The binder covers a surface of a halobacterial CheY-like receiver domain where an exposed strand edge lies beside the C-terminal helix. Nonpolar side chains gather between these elements, with acidic residues around the rim. The binder, a 78-residue miniprotein, meets this surface mainly with its fourth strand and second helix.

Target sequence: MDGVVDVLVVDDNPGDRRFIEESLENSLLEETVRSVPSEGEALDVVSHRSGSEEAPGPDVILLDWNVSNEGGDELVDTAKSGNSPVLVVVMTGANPELSDMESAVPQADMYVQKPTETEGYVEMLRSVISDR

Starting binder sequence: GSEKKIKKLLKGLELVKEYIDENGNLIEVYRNIKDDDKPSSSQVIVVRDPDKDEPRVRYMPPSKKRDKALKKLKKLLQ

Here is the predicted structure of the unmutated complex.
Amino acid sequence: MDGVVDVLVVDDNPGDRRFIEESLENSLLEETVRSVPSEGEALDVVSHRSGSEEAPGPDVILLDWNVSNEGGDELVDTAKSGNSPVLVVVMTGANPELSDMESAVPQADMYVQKPTETEGYVEMLRSVISDR
Amino acid sequence: GSEKKIKKLLKGLELVKEYIDENGNLIEVYRNIKDDDKPSSSQVIVVRDPDKDEPRVRYMPPSKKRDKALKKLKKLLQ
Repeated sequence: MDGVVDVLVVDDNPGDRRFIEESLENSLLEETVRSVPSEGEALDVVSHRSGSEEAPGPDVILLDWNVSNEGGDELVDTAKSGNSPVLVVVMTGANPELSDMESAVPQADMYVQKPTETEGYVEMLRSVISDR
Repeated sequence: GSEKKIKKLLKGLELVKEYIDENGNLIEVYRNIKDDDKPSSSQVIVVRDPDKDEPRVRYMPPSKKRDKALKKLKKLLQ
């Protein structure tokens, strides 16, 4: 009865993509996780449904800052323009000024520093989603 | 340092929740209490790892679109 959370990871570092995918796949969350190395490939996913017109876009986009800082706002604008809500999280491994990230990608929902622990991505998502 | 940057983000926000997560990190949640009833209010979460000097920050600026996405995710995960 609960749905499946579709997560798209956008990060040009293959080690980071693998780490994030493994972190989420080992969680108790019902999700599908896929990753792409570039904004262009991410745009293909959000614009064209990756080869299926009936597939909804992702529910969560985890977007690496290095990928996003050279025109990343087009991806976020495209993802946010659809009929289905999407959570966009911009992530950094470094310490840029948060105002620089927000200025470059102003439609993102969150700006975070990447967790370094295996369970960190799951805990990050739980803390944001679980309300209160 | 990063504590100065964090103080800047926290201006106008109040600590509303504090707990230890599964990894042993101290999680501090700051919100604008005047906007507590508004789903789009800003929020800053500071993650303090006892083994590291530098905390990590999660910043959520005001956004109505974020609230819709979070409601959907909450339903999917519940």

Structures and binding changes alike are computed, reflecting a model's assessment of each variant's interface rather than any measurement.

## Step 1: K68A and K74R

Looking at K68A with K74R, the predicted binding verdict is favorable. In the binder's second helix, A68 still rests against target P85, so this contact needs no long side chain. R74 keeps the lysine's contact with target I129 and salt bridge to D131, and adds a hydrogen bond to the I129 backbone. That bond may help, though either edit could be responsible. Both are carried forward.

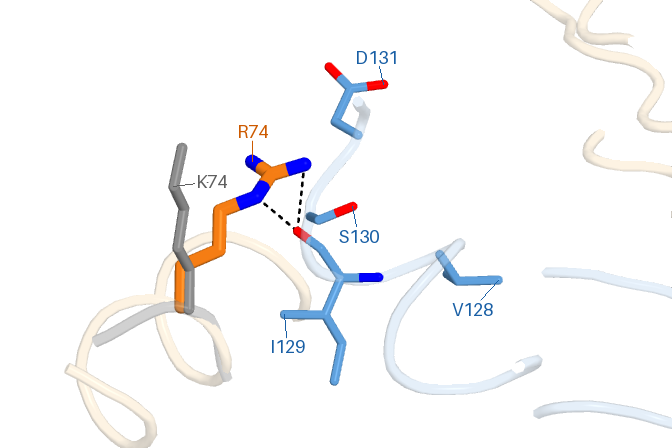
K74R near target I129 and D131, with the old side chain gray, the new one orange and target residues blue. Throughout, dashed lines are the polar contacts of just the one model drawn; the discussion ignores those that don't recur across predictions.

## Step 2: Q43L and L73V

Upon Q43L and L73V, the complex is predicted to form far less readily. Binder L73 fills a nonpolar pocket of target V5, V60, L87 and I129, whereas the shorter valine reaches only V5 and I129. In the third strand, L43 gives up a marginal contact with target D131. An underfilled pocket is the likelier cause, and neither edit is kept.

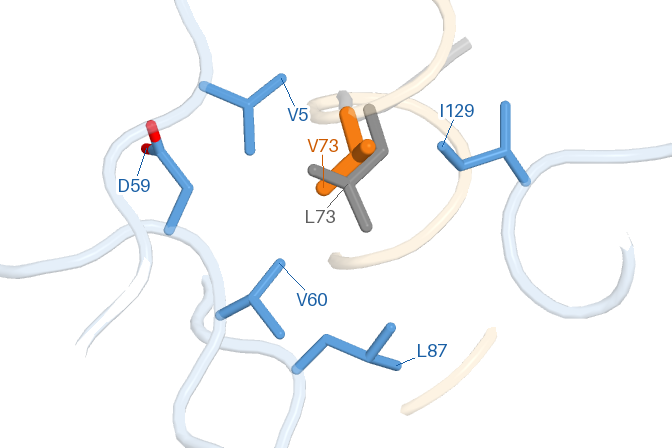
L73V among target V5, V60, L87 and I129.

## Step 3: R56F and A69W

The binder bearing R56F and A69W is modelled to engage the target far less tightly than the best design so far, with no reliable placement. Phenylalanine cannot reproduce the salt bridge from binder R56 to target E117. Binder A69 sits close against target P85, V86 and L87, where tryptophan probably has no room. Both edits are dropped.

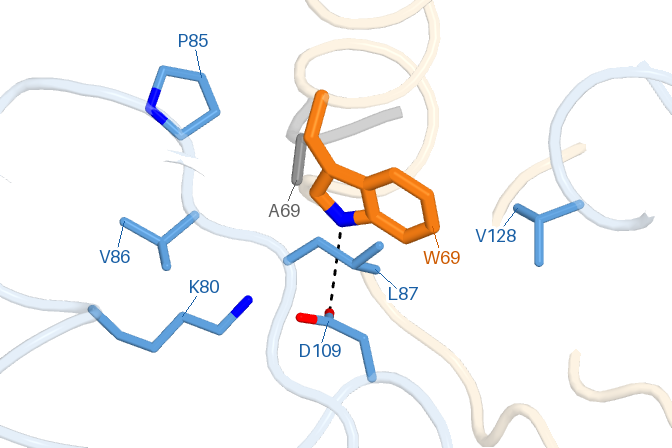
A69W beside target P85, V86 and L87.

## Step 4: P39D and R58Y

By the model's reckoning, the P39D and R58Y variant is a stronger binder than the best design so far. In the fourth strand, R58 lay against target V112 and M124 and hydrogen-bonded to S127. Tyrosine extends the packing to M110 and E123 and hydrogen-bonds to E123 instead. Its ring plausibly suits this largely nonpolar patch, although loop residue 39, without a lasting target contact either way, could act indirectly. Both edits stay.

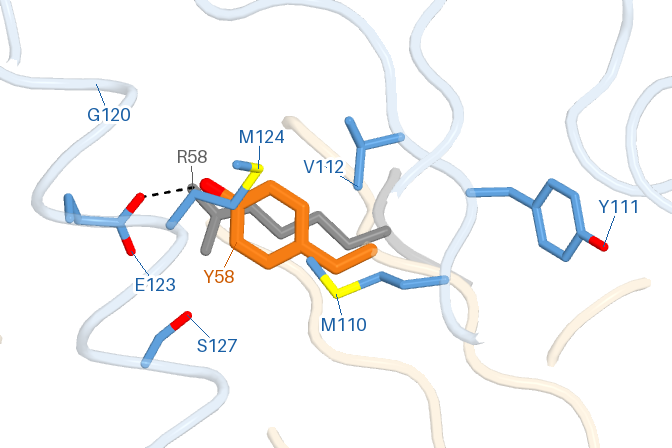
R58Y near target M110, V112, E123 and M124.

## Step 5: Y58P and A68F

The predicted affinity of the Y58P and A68F variant comes out far behind the best design so far, and the model cannot place it with confidence. Proline removes the ring covering target M110, V112 and M124, and tends to distort strands. Phenylalanine may also crowd target P85. Neither is retained.

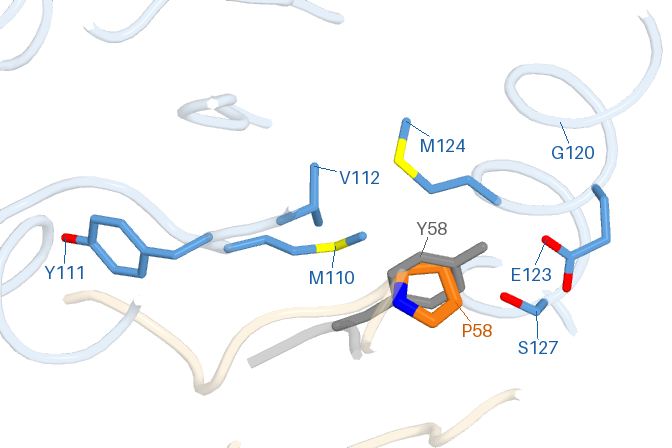
Y58P near target M110, V112 and M124, with the variant laid onto the earlier design's pose.

## Step 6: V47G and L70R

For V47G with L70R, the computed binding verdict is strongly unfavorable. Binder L70 nestles against target L87, V128 and I129. Arginine trades that packing for hydrogen bonds to the backbone of V128 and S130, probably a poor exchange. G47 also loses the valine's contact with target E123 and may loosen the third strand. Both are discarded.

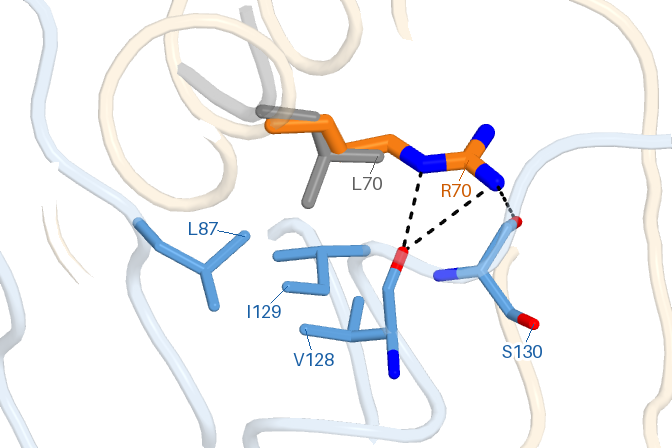
L70R near target L87, V128, I129 and S130.

## Step 7: D35E and D49R

With D35E and D49R, the complex is expected to form more readily. Binder loop residue D49 held a negative charge near target E117, and arginine turns that repulsion into a salt bridge. Binder R56 also pairs with E117 in this variant. Residue 35 has no consistent target contact before or after, so the charge reversal is the likelier source of the gain. Both edits are carried forward.

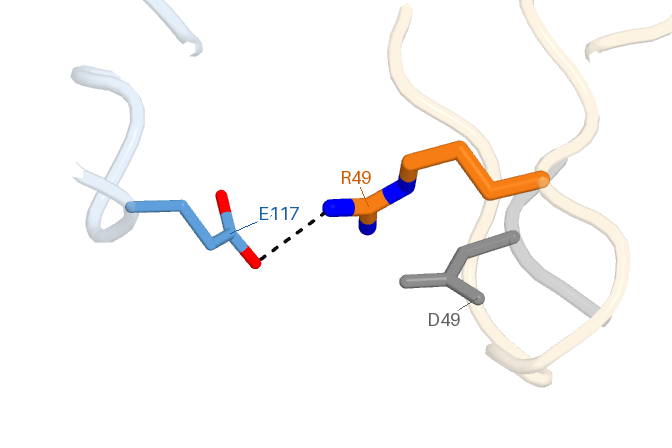
D49R beside target E117.

## Step 8: L70K

The binder bearing L70K is predicted to engage the target far less tightly than the best design so far. Lysine touches target V128 and hydrogen-bonds to its backbone, but loses L87 and I129. This lone edit supports the inference from step 6 that backbone hydrogen bonds cannot replace leucine's nonpolar packing here. L70 stays.

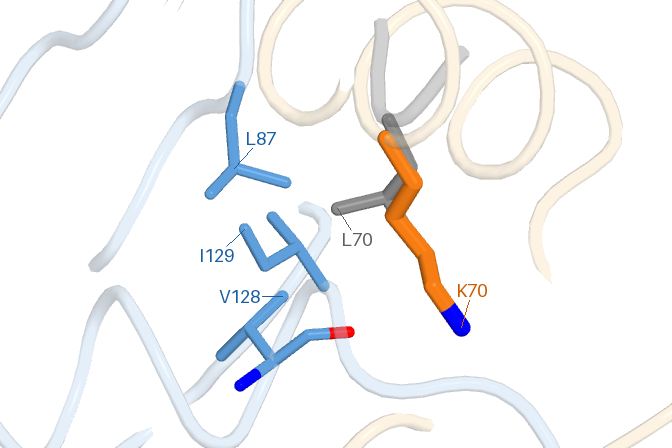
L70K near target L87, V128 and I129.

## Step 9: K52L and R74V

In the model, the K52L and R74V variant is a much weaker binder than the best design so far. Loop residue K52 formed a salt bridge with target E117, which leucine only grazes. V74 still meets target I129 but loses the hydrogen bond to its backbone and the contact with D131. Either loss of a long, basic side chain could matter, and both edits are dropped.

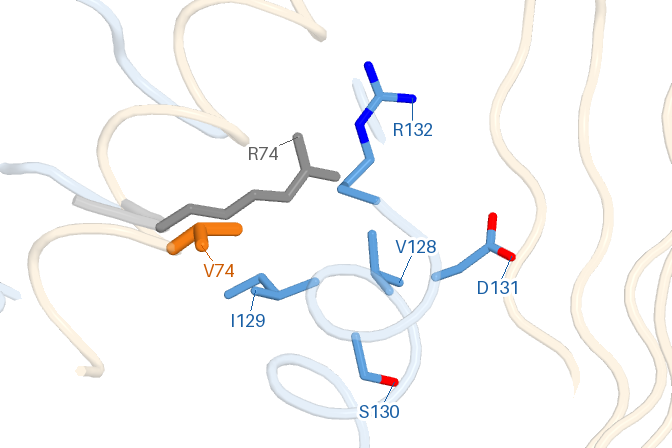
R74V near target I129 and D131.

## Step 10: Q43K

The computed affinity of the Q43K variant comes out ahead of the best design so far. Glutamine had no lasting target contact, but lysine reaches from the third strand to form a salt bridge with target D131. Binder V29 and I45 also settle against D131, while binder K38 gives up its own bridge to it. Position 43 seems well placed to supply this charge, and the edit is kept.

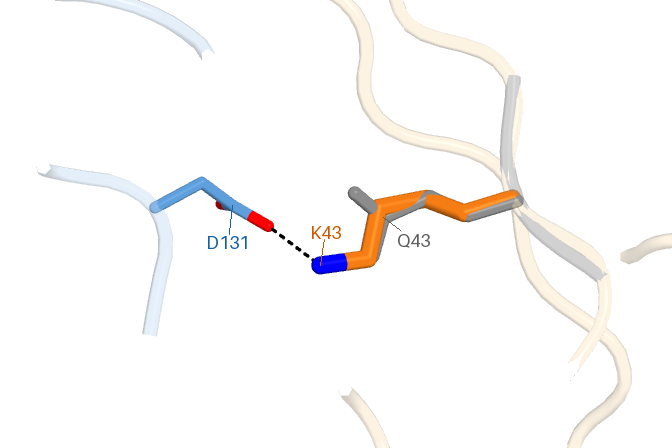
Q43K beside target D131.

## Step 11: K38A and Q78M

Looking at K38A with Q78M, the predicted binding verdict is neutral. Binder loop residue K38 now only brushes target R132, so alanine removes little. At the binder's C-terminus, methionine gains just a glancing contact with target D2. Both positions appear peripheral, and neither edit is adopted.

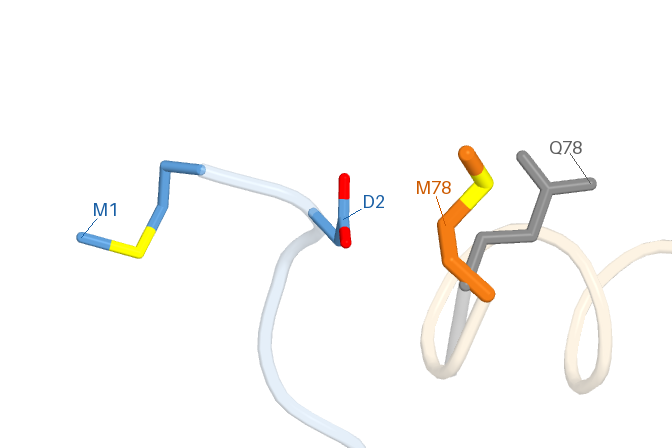
Q78M near target M1 and D2.

## Step 12: K17S

Upon K17S, the complex is predicted to form about as readily. In the first strand, serine loses the lysine's salt bridge to target D131 and merely skims R132. That bridge may be dispensable because binder K43 also offers D131 a positive charge. The design retains K17.

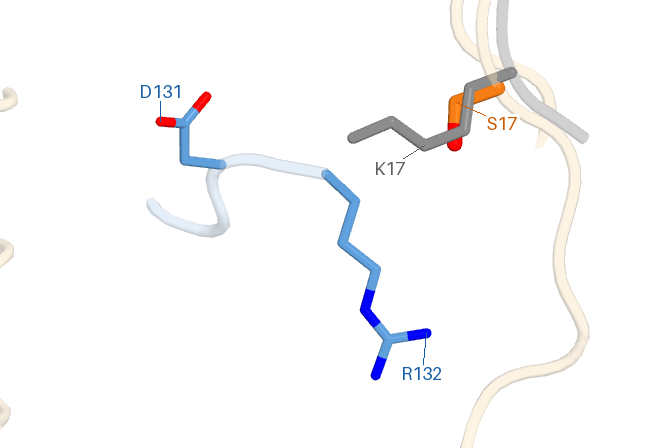
K17S near target D131 and R132.

## Step 13: R66F and K72D

The binder bearing R66F and K72D is expected to engage the target far less tightly than the best design so far, and finds no dependable binding position. Binder R66 lay against target L87 and D109 and hydrogen-bonded to the D109 backbone, a bond phenylalanine's ring cannot make. Binder K72 paired with target D59 and hydrogen-bonded to S84, and aspartate would probably repel D59. Neither edit is kept.

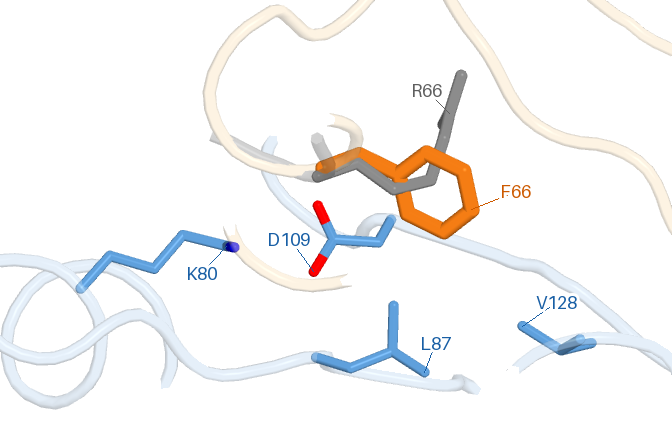
R66F near target L87 and D109.

## Step 14: M60Q and K72R

By the model's reckoning, the M60Q and K72R variant is a weaker binder than the best design so far. Binder M60 spans target M110 and V128, while the polar glutamine meets only M110. R72 preserves the salt bridge to target D59 but loses the hydrogen bond to S84. Binder K17 and K43 also lose their bridges to target D131. The cost cannot be assigned to one edit, and both are dropped.

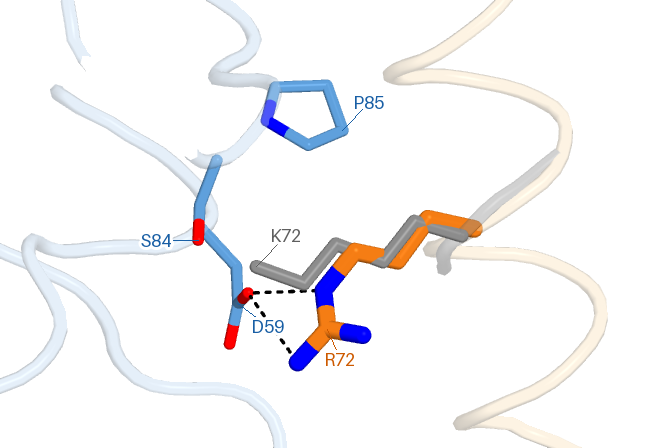
K72R beside target D59, S84 and P85.

## Step 15: R49Y and L73Y

The predicted affinity of the R49Y and L73Y variant falls far behind the best design so far. Y49 forfeits the salt bridge to target E117. Y73 keeps the leucine's pocket contacts and adds target L125, so lost packing at this position does not explain the drop. The missing bridge may, as may the strain of fitting a larger, hydroxyl-bearing ring into the pocket. Both are set aside.

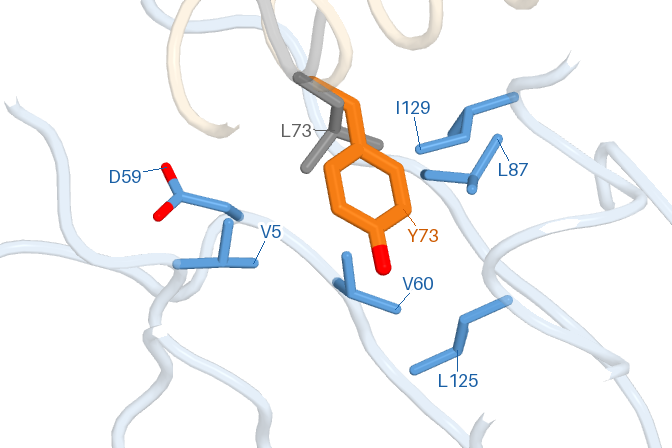
L73Y among target V5, V60, L87, L125 and I129.

## Step 16: R56I and M60V

For R56I with M60V, the modelled binding verdict is strongly unfavorable. Isoleucine lies against target G120, E123 and M124 but sacrifices the arginine's salt bridges to E117 and E123. Valine at binder position 60, like glutamine earlier, misses target V128. The new packing apparently does not offset these losses, and neither edit is kept.

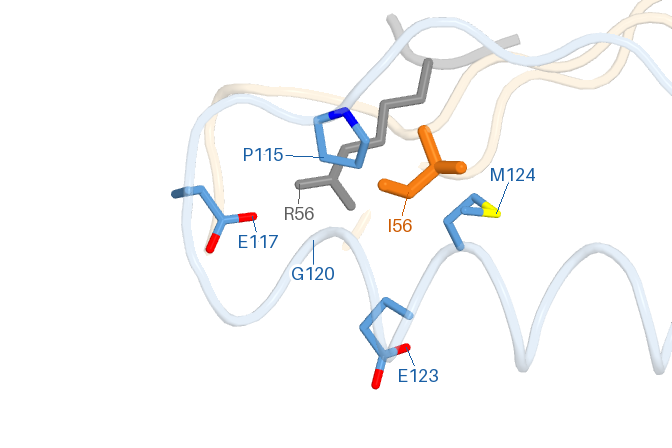
R56I near target E117, G120, E123 and M124.

## What the target wants

The best design overall comes from step 10 and carries D35E, P39D, Q43K, D49R, R58Y, K68A and K74R. It is predicted to bind far better than the starting design, with a confidently modelled interface.

Final binder sequence: GSEKKIKKLLKGLELVKEYIDENGNLIEVYRNIKEDDKDSSSKVIVVRRPDKDEPRVYYMPPSKKRDAALKKLRKLLQ

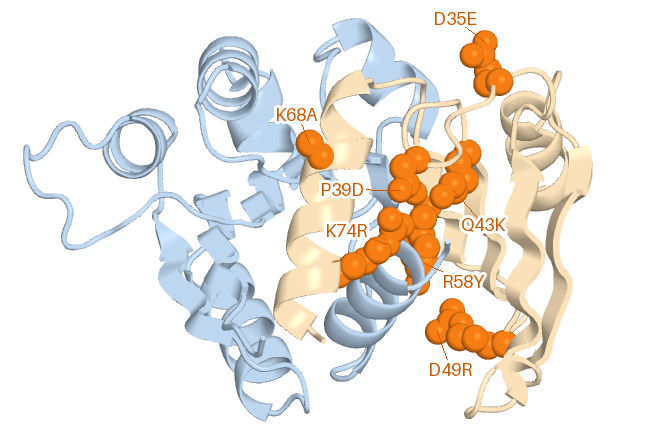
The final complex, with the target pale blue, the binder pale orange and side chains that differ from the start as orange spheres.

The predictions favor a closely fitted nonpolar center. Binder L70, L73 and L77 cover the patch formed by target V5, L29, V60, L87, V128 and I129, while a small A69 sits against target P85 to L87. On the binder's fourth strand, Y58 and M60 cover target M110, V112, M124 and V128, and Y59 pairs its backbone with target Y111.

Around the rim, the predictions favor long, basic binder side chains: K43 facing target D131, R49 and R56 facing E117, K72 facing D59, and R66 and R74 reaching the target's backbone. Binder positions 17, 38 and 78 appear tolerant.

The clearest thing to avoid is a charge in place of binder L70. Evidence from paired edits also argues against resizing L73, adding bulk at 69, putting proline at 58, replacing M60 with a shorter or polar residue, removing the arginines at 49, 56, 66 or 74, and setting acidic side chains opposite the target's own.